The target, a barstar family protein from an unclassified Microcella (possibly one domain of it): MHLLPPDEVRLVRGAQCKTRAGLFNEFSAALQFPWYFGHNWDAFDECLHDVGEWMIEAKSLTVVISESSMLLTDEESESEFHVFTRIMRRVVRFDAAESEWLGQNFAHFVPLSLVLIESADKIEGVSNRWTSSGP

The starting minibinder, 66 residues long: MKKKKKLTKKERERAERELLEASAEVMRMLSNGESREKIKEKLKKIRKLASMLDDSGIYILSYDPQ

Co-folded model of the target and the binder:
């Protein structure tokens, strides 16, 4: 008999992420970012890459974002969304080889997957925003 | 060393369909104010199905808000 390793799944409510501040608060709460999380994109990026520091038993993490069309829609410019998507693409492609190259060990590496959920009448807009945020 | 399991086309289509259904249920549960415990159970199903699809790491899923 063998046990499947525990996998983590966390819900981020897109409706709470209309602004940058809201997004940082929602992700921090959902993913239990450490107390020293500075509320800026560089800190966000590092915390996402480092979730294995506090999710010590997790073999993987899936982040599910509900109402994904609402992400950063109250920000003045689309540039905040472009930074967010660039970070997320980097994080989901971050692998064990990159972790080892940066001096981390395999016990701290937790691969991350992202699931974006939205209603059928809004999903084309979500897909277009993510595509236009390129590459 | 775990052996990667490859899905048939029909298995992939079924998993994607179940993801759509699970996503719709999560949104309904949130709208109805259902407990965090019940929502968490459905999120685990989404995670399981998403991990079976393991190709891009970013999945864009729609649901019918009927």
């Amino acid at each position: 008999m063998h046990l499947l390793p525990p996998d983590e799944v966390r819900l981020v409510r897109g409706a709470q992420c209309k602004t940058r501040a809201g997004l940082f608060n929602e992700f921090s709460a959902a993913l239990q970012f450490p107390w020293y999380f500075g509320h800026n994109w560089d800190a966000f990026d590092e915390c996402l890459h480092d979730v294995g520091e506090w999710m010590i038993e997790a073999k993987s993490l899936t982040v599910v974002i509900s109402e994904s069309s609402m992400l950063l829609t109250d920000e003045e410019s689309e540039s905040e969304f472009h930074v967010f998507t660039r970070i997320m693409r980097r994080v989901v492609r971050f692998d064990a080889a990159e972790s080892e190259w940066l001096g981390q060990n395999f016990a701290h590496f937790v691969p991350l997957s992202l699931v974006l959920i939205e209603s059928a009448d809004k999903i084309e807009g979500v897909s277009n925003r993510w595509t236009s945020s390129g590459p | 060393m775990k052996k990667k399991k490859k899905l048939t086309k029909k298995e992939r289509e079924r998993a994607e369909r179940e993801l759509l259904e699970a996503s719709a249920e999560v949104m309904r549960m949130l709208s109805n104010g259902e407990s965090r415990e019940k929502i968490k159970e459905k999120l685990k199903k989404i995670r399981k199905l998403a991990s079976m699809l393991d190709d891009s790491g970013i999945y864009i899923l729609s649901y019918d808000p009927q």

The site centred on the target's strand around Leu114 to Glu118. The binder's own strand paired with it through backbone hydrogen bonds, while two binder helices covered target side chains including Val9, Leu11, Val64 and Ile117. All structures and binding effects here were computed, not measured. Each step mutated the template, meaning the best binder so far.

## Step 1: Lys2

The short version for lysine 2 to valine: likely no change in binding. Neither residue made a lasting target contact from this loop position, so the template stayed.

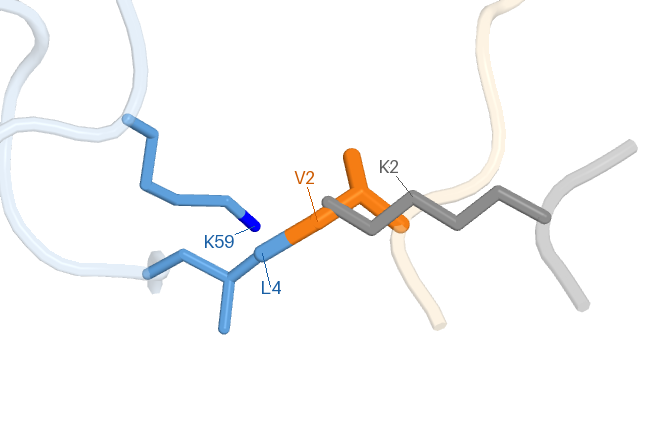
Lysine 2 to valine near target Leu4 and Lys59, with the old binder overlaid on the new pose (old side chain gray, new orange, target blue). In every panel, a dashed line is a polar contact in that particular model; the text goes by what most predictions agree on, which may be fewer bonds.

## Step 2: Leu30, Ile39 and Tyr59

When leucine 30 to threonine, isoleucine 39 to phenylalanine and tyrosine 59 to asparagine were introduced, the predicted complex was weaker. Binder Leu30 had rested on target Leu11, Ile39 had grazed it, and Tyr59 had paired backbones with target Leu114 and Leu116. The mutant could not be placed reliably, leaving the cause unresolved.

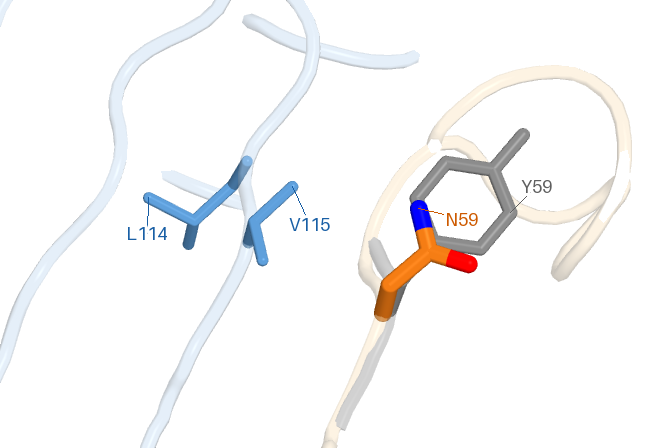
Tyrosine 59 to asparagine, with target Leu114 and Val115.

## Step 3: Lys44 and Ile60

For lysine 44 to tyrosine with isoleucine 60 to phenylalanine, the consequence was improved predicted binding. On the binder's second helix, Tyr44 lay against target Asp7 and Val9, where lysine had only brushed Val9. On its strand, Phe60 kept target Leu116 and Ile123 and added Val126, Ser127 and Trp130. Either ring may have helped by burying more surface, and both entered the template.

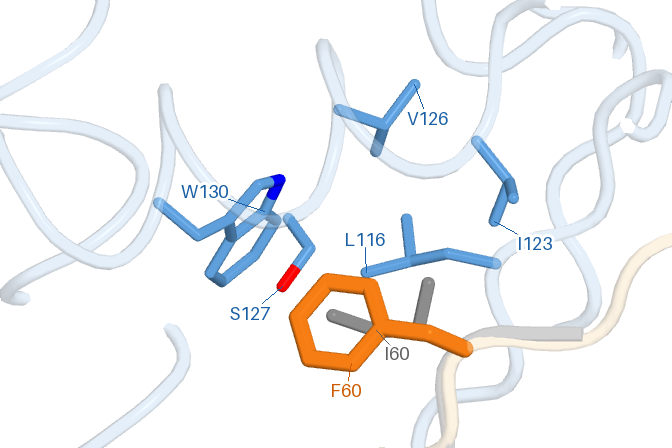
Isoleucine 60 to phenylalanine, with target Leu116, Ile123, Val126, Ser127 and Trp130.

## Step 4: Ser51

Serine 51 to tyrosine seemed to diminish predicted affinity. Neither side chain settled against the target from this spot on the second helix, so the contacts offered no explanation. Serine stayed.

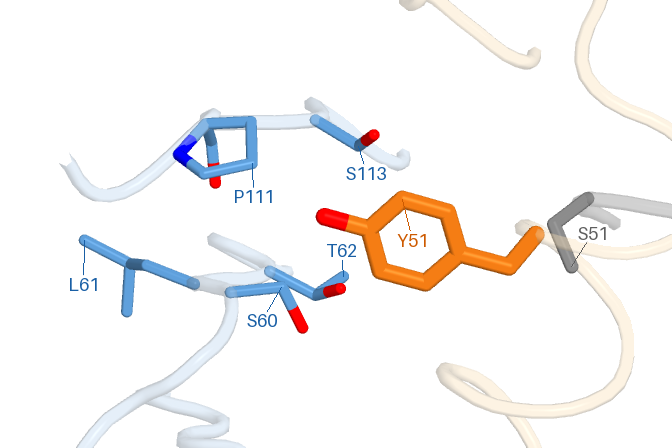
Serine 51 to tyrosine, with target Ser60, Leu61, Thr62, Pro111 and Ser113.

## Step 5: Arg47

The short version for arginine 47 to alanine: likely much better binding. This second-helix position lost its salt bridge to target Asp7 but still touched Thr62. Binder Leu61 gained target Ile117, while binder Tyr59 lost target Val115. Perhaps arginine's bulk hindered the helix's fit more than its charge helped. Ala47 joined the template.

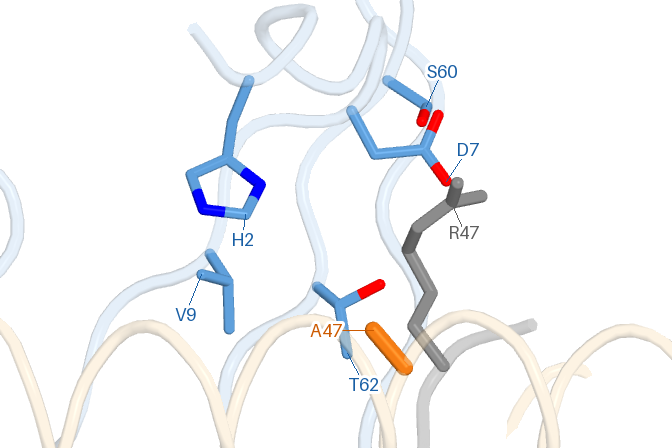
Arginine 47 to alanine, with target Asp7, Val9 and Thr62.

## Step 6: Asp54

With aspartate 54 to proline, the modelled complex was far weaker, and the mutation was dropped. Neither loop residue held a target contact, but binder Leu61 lost target Ile117 and binder Tyr59 regained target Val115. Proline restricts the backbone, so it may have strained the connection between helix and strand.

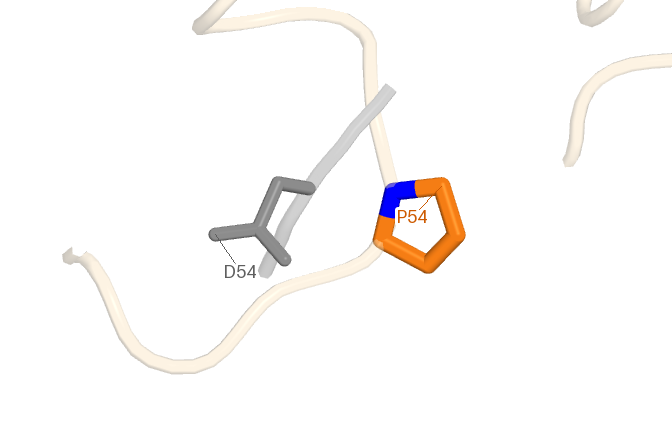
Aspartate 54 to proline, with no target residue near enough to draw.

## Step 7: Tyr63

For tyrosine 63 to valine, the consequence was much worse predicted binding. Valine kept target Ile117 and the backbone bond to Glu118, but lost packing against Glu118 and Ser119 and the bond to Ala120. Binder Met27 also left target Ser66 and Glu67, and binder Lys40 lost its salt bridge to target Glu8. Valine was probably too short to secure this end of the strand, and tyrosine stayed.

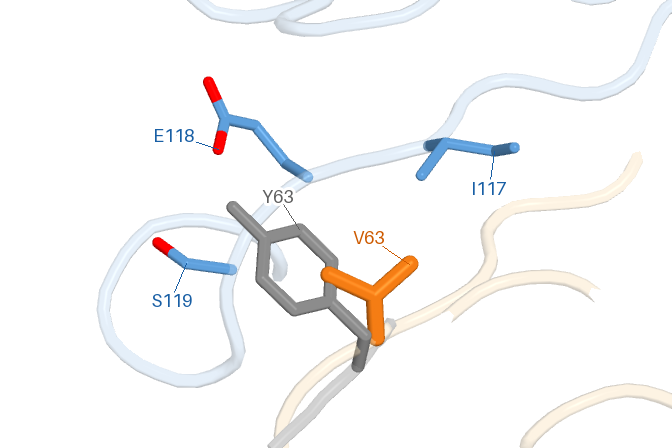
Tyrosine 63 to valine, with target Ile117, Glu118 and Ser119.

## Step 8: Leu43, Phe60 and Leu61

Leucine 43 to arginine, phenylalanine 60 to isoleucine and leucine 61 to proline together seemed to cut predicted affinity sharply. No trustworthy arrangement emerged, and the template stood. Arginine would put a charge where binder Leu43 had met target Val9, Leu11 and Val64. Proline lacks the amide hydrogen that helped binder Leu61 pair with target Leu116 and Glu118. Both were plausible causes, but neither was isolated.

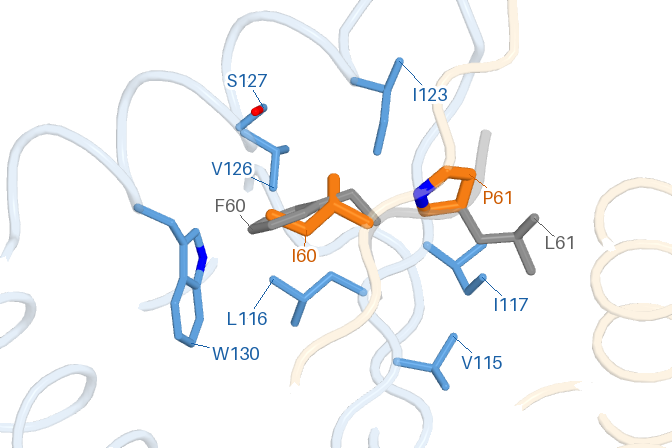
Phenylalanine 60 to isoleucine and leucine 61 to proline, with target Val115 to Ile117, Ile123 and Trp130.

## Step 9: Ser51

The short version for serine 51 to tyrosine on the current template: likely better binding. The ring now lay along target Leu3, Leu4, Pro5 and Pro6, where serine had no stable contact. Target Val9 traded binder Lys40 and Leu43 for Ala47, and binder Ile46 left target Val115.

Tyr51 was kept. Only arginine 47 to alanine separated this template from the one in step 4, so removing the arginine probably let the target's N-terminal stretch meet the ring.

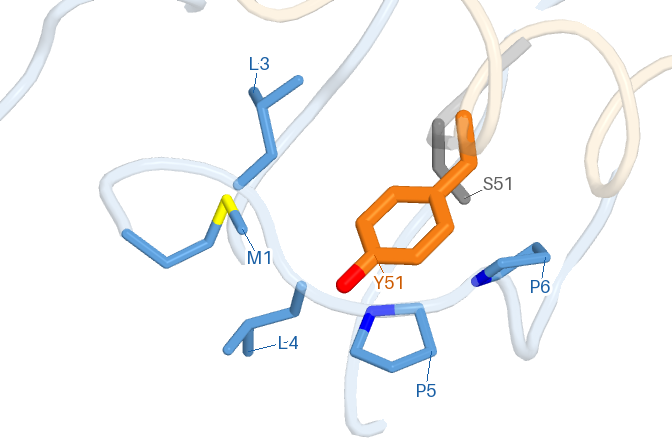
Serine 51 to tyrosine, with target Met1 and Leu3 to Pro6.

## Step 10: Ala47, Lys48 and Ile58

When alanine 47 to valine, lysine 48 to leucine and isoleucine 58 to alanine went in, the computed complex was much weaker. Binder Val47 kept alanine's partners, and Leu48 leaned more on target Pro6. Ala58, however, gave up target Val92 and Leu114, and binder Gly57 and Tyr59 lost their backbone bonds to Leu114. That suggested a fraying strand, although blame could not be assigned to one mutation. None was kept.

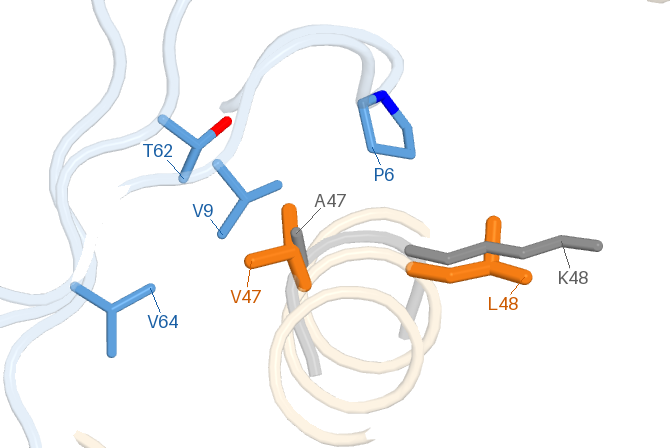
Alanine 47 to valine and lysine 48 to leucine, with target Pro6, Val9, Thr62 and Val64.

## Step 11: Ala47, Ala50 and Leu61

For alanine 47 to aspartate, alanine 50 to arginine and leucine 61 to alanine, predicted binding worsened greatly. Binder Asp47 and Arg50 made new hydrogen bonds to target Thr62 and Ser113, respectively. Ala61 kept its backbone pairing but lost target Val115 and Ile117, and binder Tyr51 lost target Leu4 to Pro6. The polar gains apparently could not repay the lost packing, and the set was discarded.

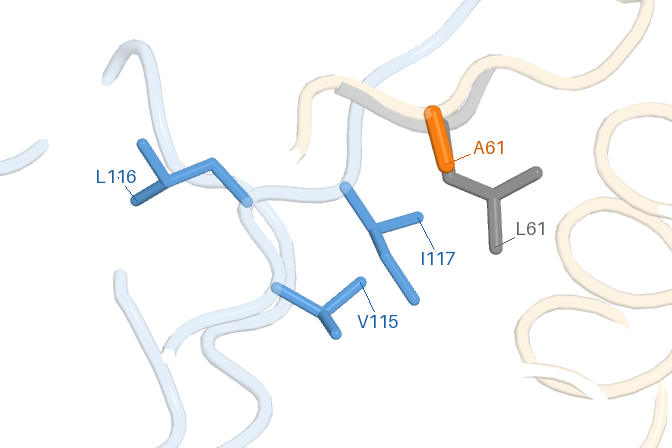
Leucine 61 to alanine, with target Val115, Leu116 and Ile117.

## Step 12: Leu20, Leu61 and Ser62

Leucine 20 to arginine, leucine 61 to valine and serine 62 to glycine seemed to enhance predicted affinity, and all were carried forward. Position 20, on the first helix, stayed off the target. Val61 kept its backbone bonds and target Ile117, while target Val115 passed to binder Ile46. Gly62 only skimmed target Ala120 and Ile123, where serine had packed, and binder Met27 and Tyr63 lost target Ile117. Valine's preference for strands may have helped, but the contacts did not explain the gain.

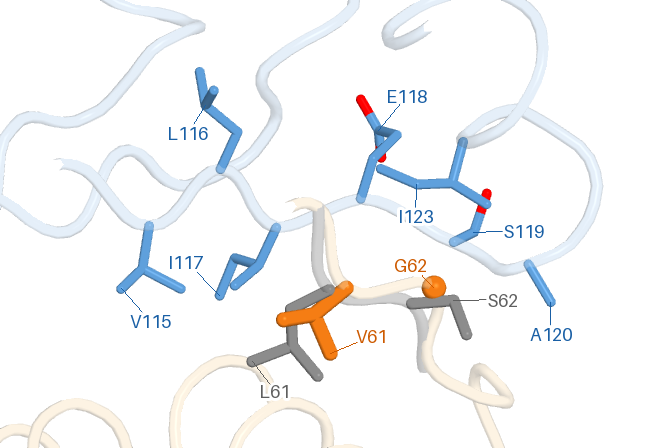
Leucine 61 to valine and serine 62 to glycine, with target Val115 to Ala120 and Ile123.

## Step 13: Tyr51, Ile58 and Tyr63

The short version for tyrosine 51 to leucine, isoleucine 58 to tryptophan and tyrosine 63 to serine: likely far worse binding. Leu51 exchanged target Leu3 to Pro6 for Asp7 and Ser60. Ser63 held its backbone bonds but stopped packing against target Glu118 and Ser119. Trp58 kept isoleucine's partners and added target Arg89, so the missing tyrosines were likelier, though unproven, culprits. The template stood.

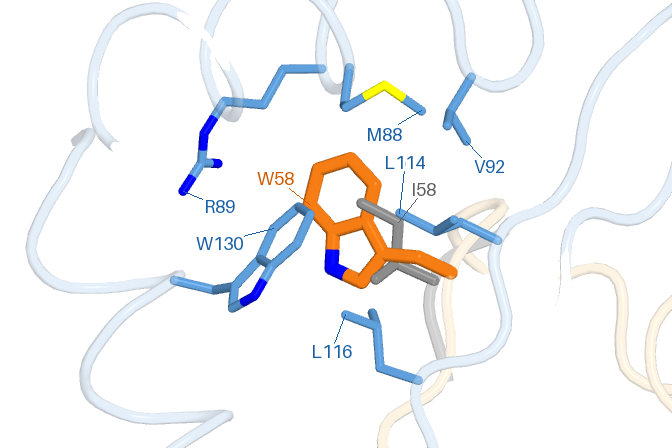
Isoleucine 58 to tryptophan, with target Arg89, Val92, Leu114 and Trp130.

## Step 14: Ser56 and Phe60

With serine 56 to threonine and phenylalanine 60 to isoleucine, the predicted complex was about as tight, and neither was adopted. Like serine, Thr56 in the binder's loop merely grazed target Leu3 and Val92. Ile60 lost target Val126 and Trp130 but retained Leu116, Ile123 and Ser127, which may have sufficed.

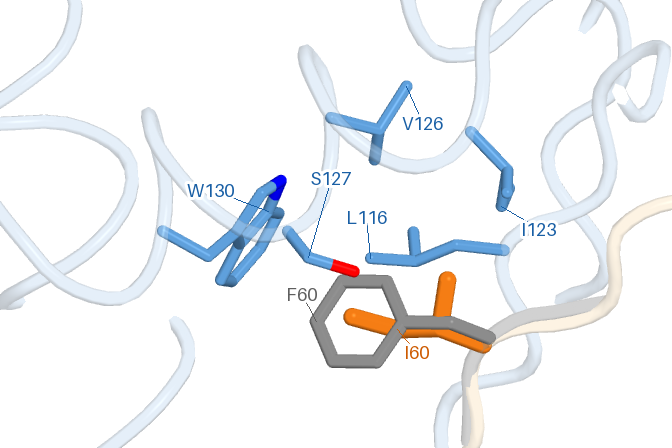
Phenylalanine 60 to isoleucine, with target Leu116, Ile123, Val126, Ser127 and Trp130.

## Step 15: Phe60

For phenylalanine 60 to isoleucine alone, predicted binding held. Target Val126 and Trp130 again dropped out, so the ring's extra reach looked dispensable. This hinted that binder Tyr44 mattered more in step 3, although the template had since changed. Phe60 stayed.

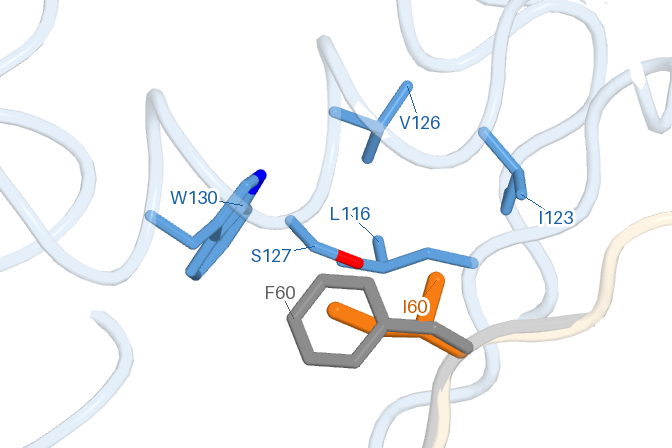
Phenylalanine 60 to isoleucine, beside target Leu116, Ile123, Val126, Ser127 and Trp130.

## Step 16: Ile58 and Tyr63

Isoleucine 58 to methionine with tyrosine 63 to methionine seemed to leave predicted affinity intact. Met58 kept target Leu114 and swapped Val92 for Arg89, Leu116 and Trp130. Met63 preserved tyrosine's contacts and added target Ile117, though binder Pro65 left target Ser119. Long, flexible side chains apparently served at both ends of the strand, but the template was unchanged.

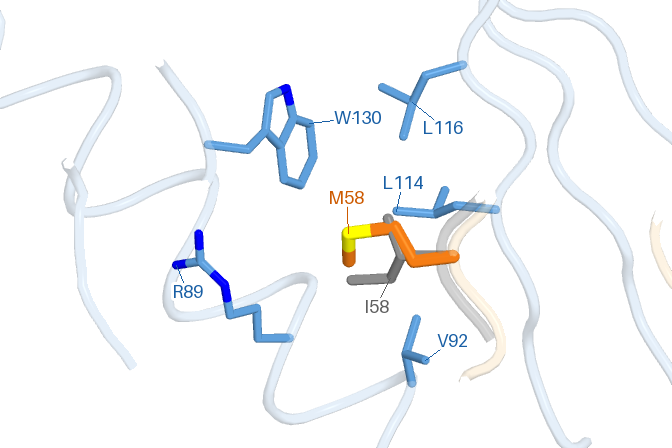
Isoleucine 58 to methionine, with target Arg89, Val92, Leu114, Leu116 and Trp130.

## What the predictions favored

The best design was the template from step 12: MKKKKKLTKKERERAERELREASAEVMRMLSNGESREKIKEKLYKIAKLAYMLDDSGIYFVGYDPQ

It carried Arg20, Tyr44, Ala47, Tyr51, Phe60, Val61 and Gly62, with a confidently modelled interface and far better predicted binding than the start.

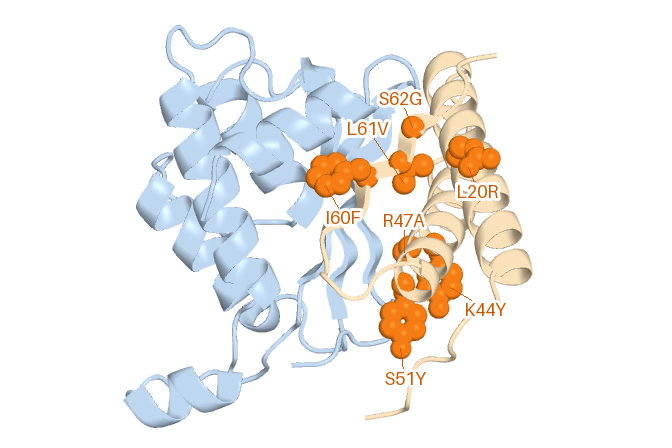
The final complex, with the target pale blue, the binder pale orange and the mutated side chains as orange spheres.

The predictions favored a binder whose residues 57 to 63 paired backbones with target Leu114 to Ala120, supported by largely hydrophobic side chains. Isoleucine or methionine served at binder position 58, phenylalanine or isoleucine at 60, valine or leucine at 61, and tyrosine or methionine at 63.

On the binder's helices, they favored a small alanine at 47 and, with that in place, tyrosine at 51 against the target's N-terminal stretch. The best design also set Tyr44 against target Pro6, Asp7 and Val9, and kept Leu30 and Leu43 over target Leu11, though none of these was tested alone.

They disfavored arginine at binder position 47 despite its salt bridge, proline at 54 and valine at 63. Less certainly, because the mutations came in groups, they argued against alanine at 58 or 61, serine at 63, proline within the strand, and new charges on the second helix's contact face.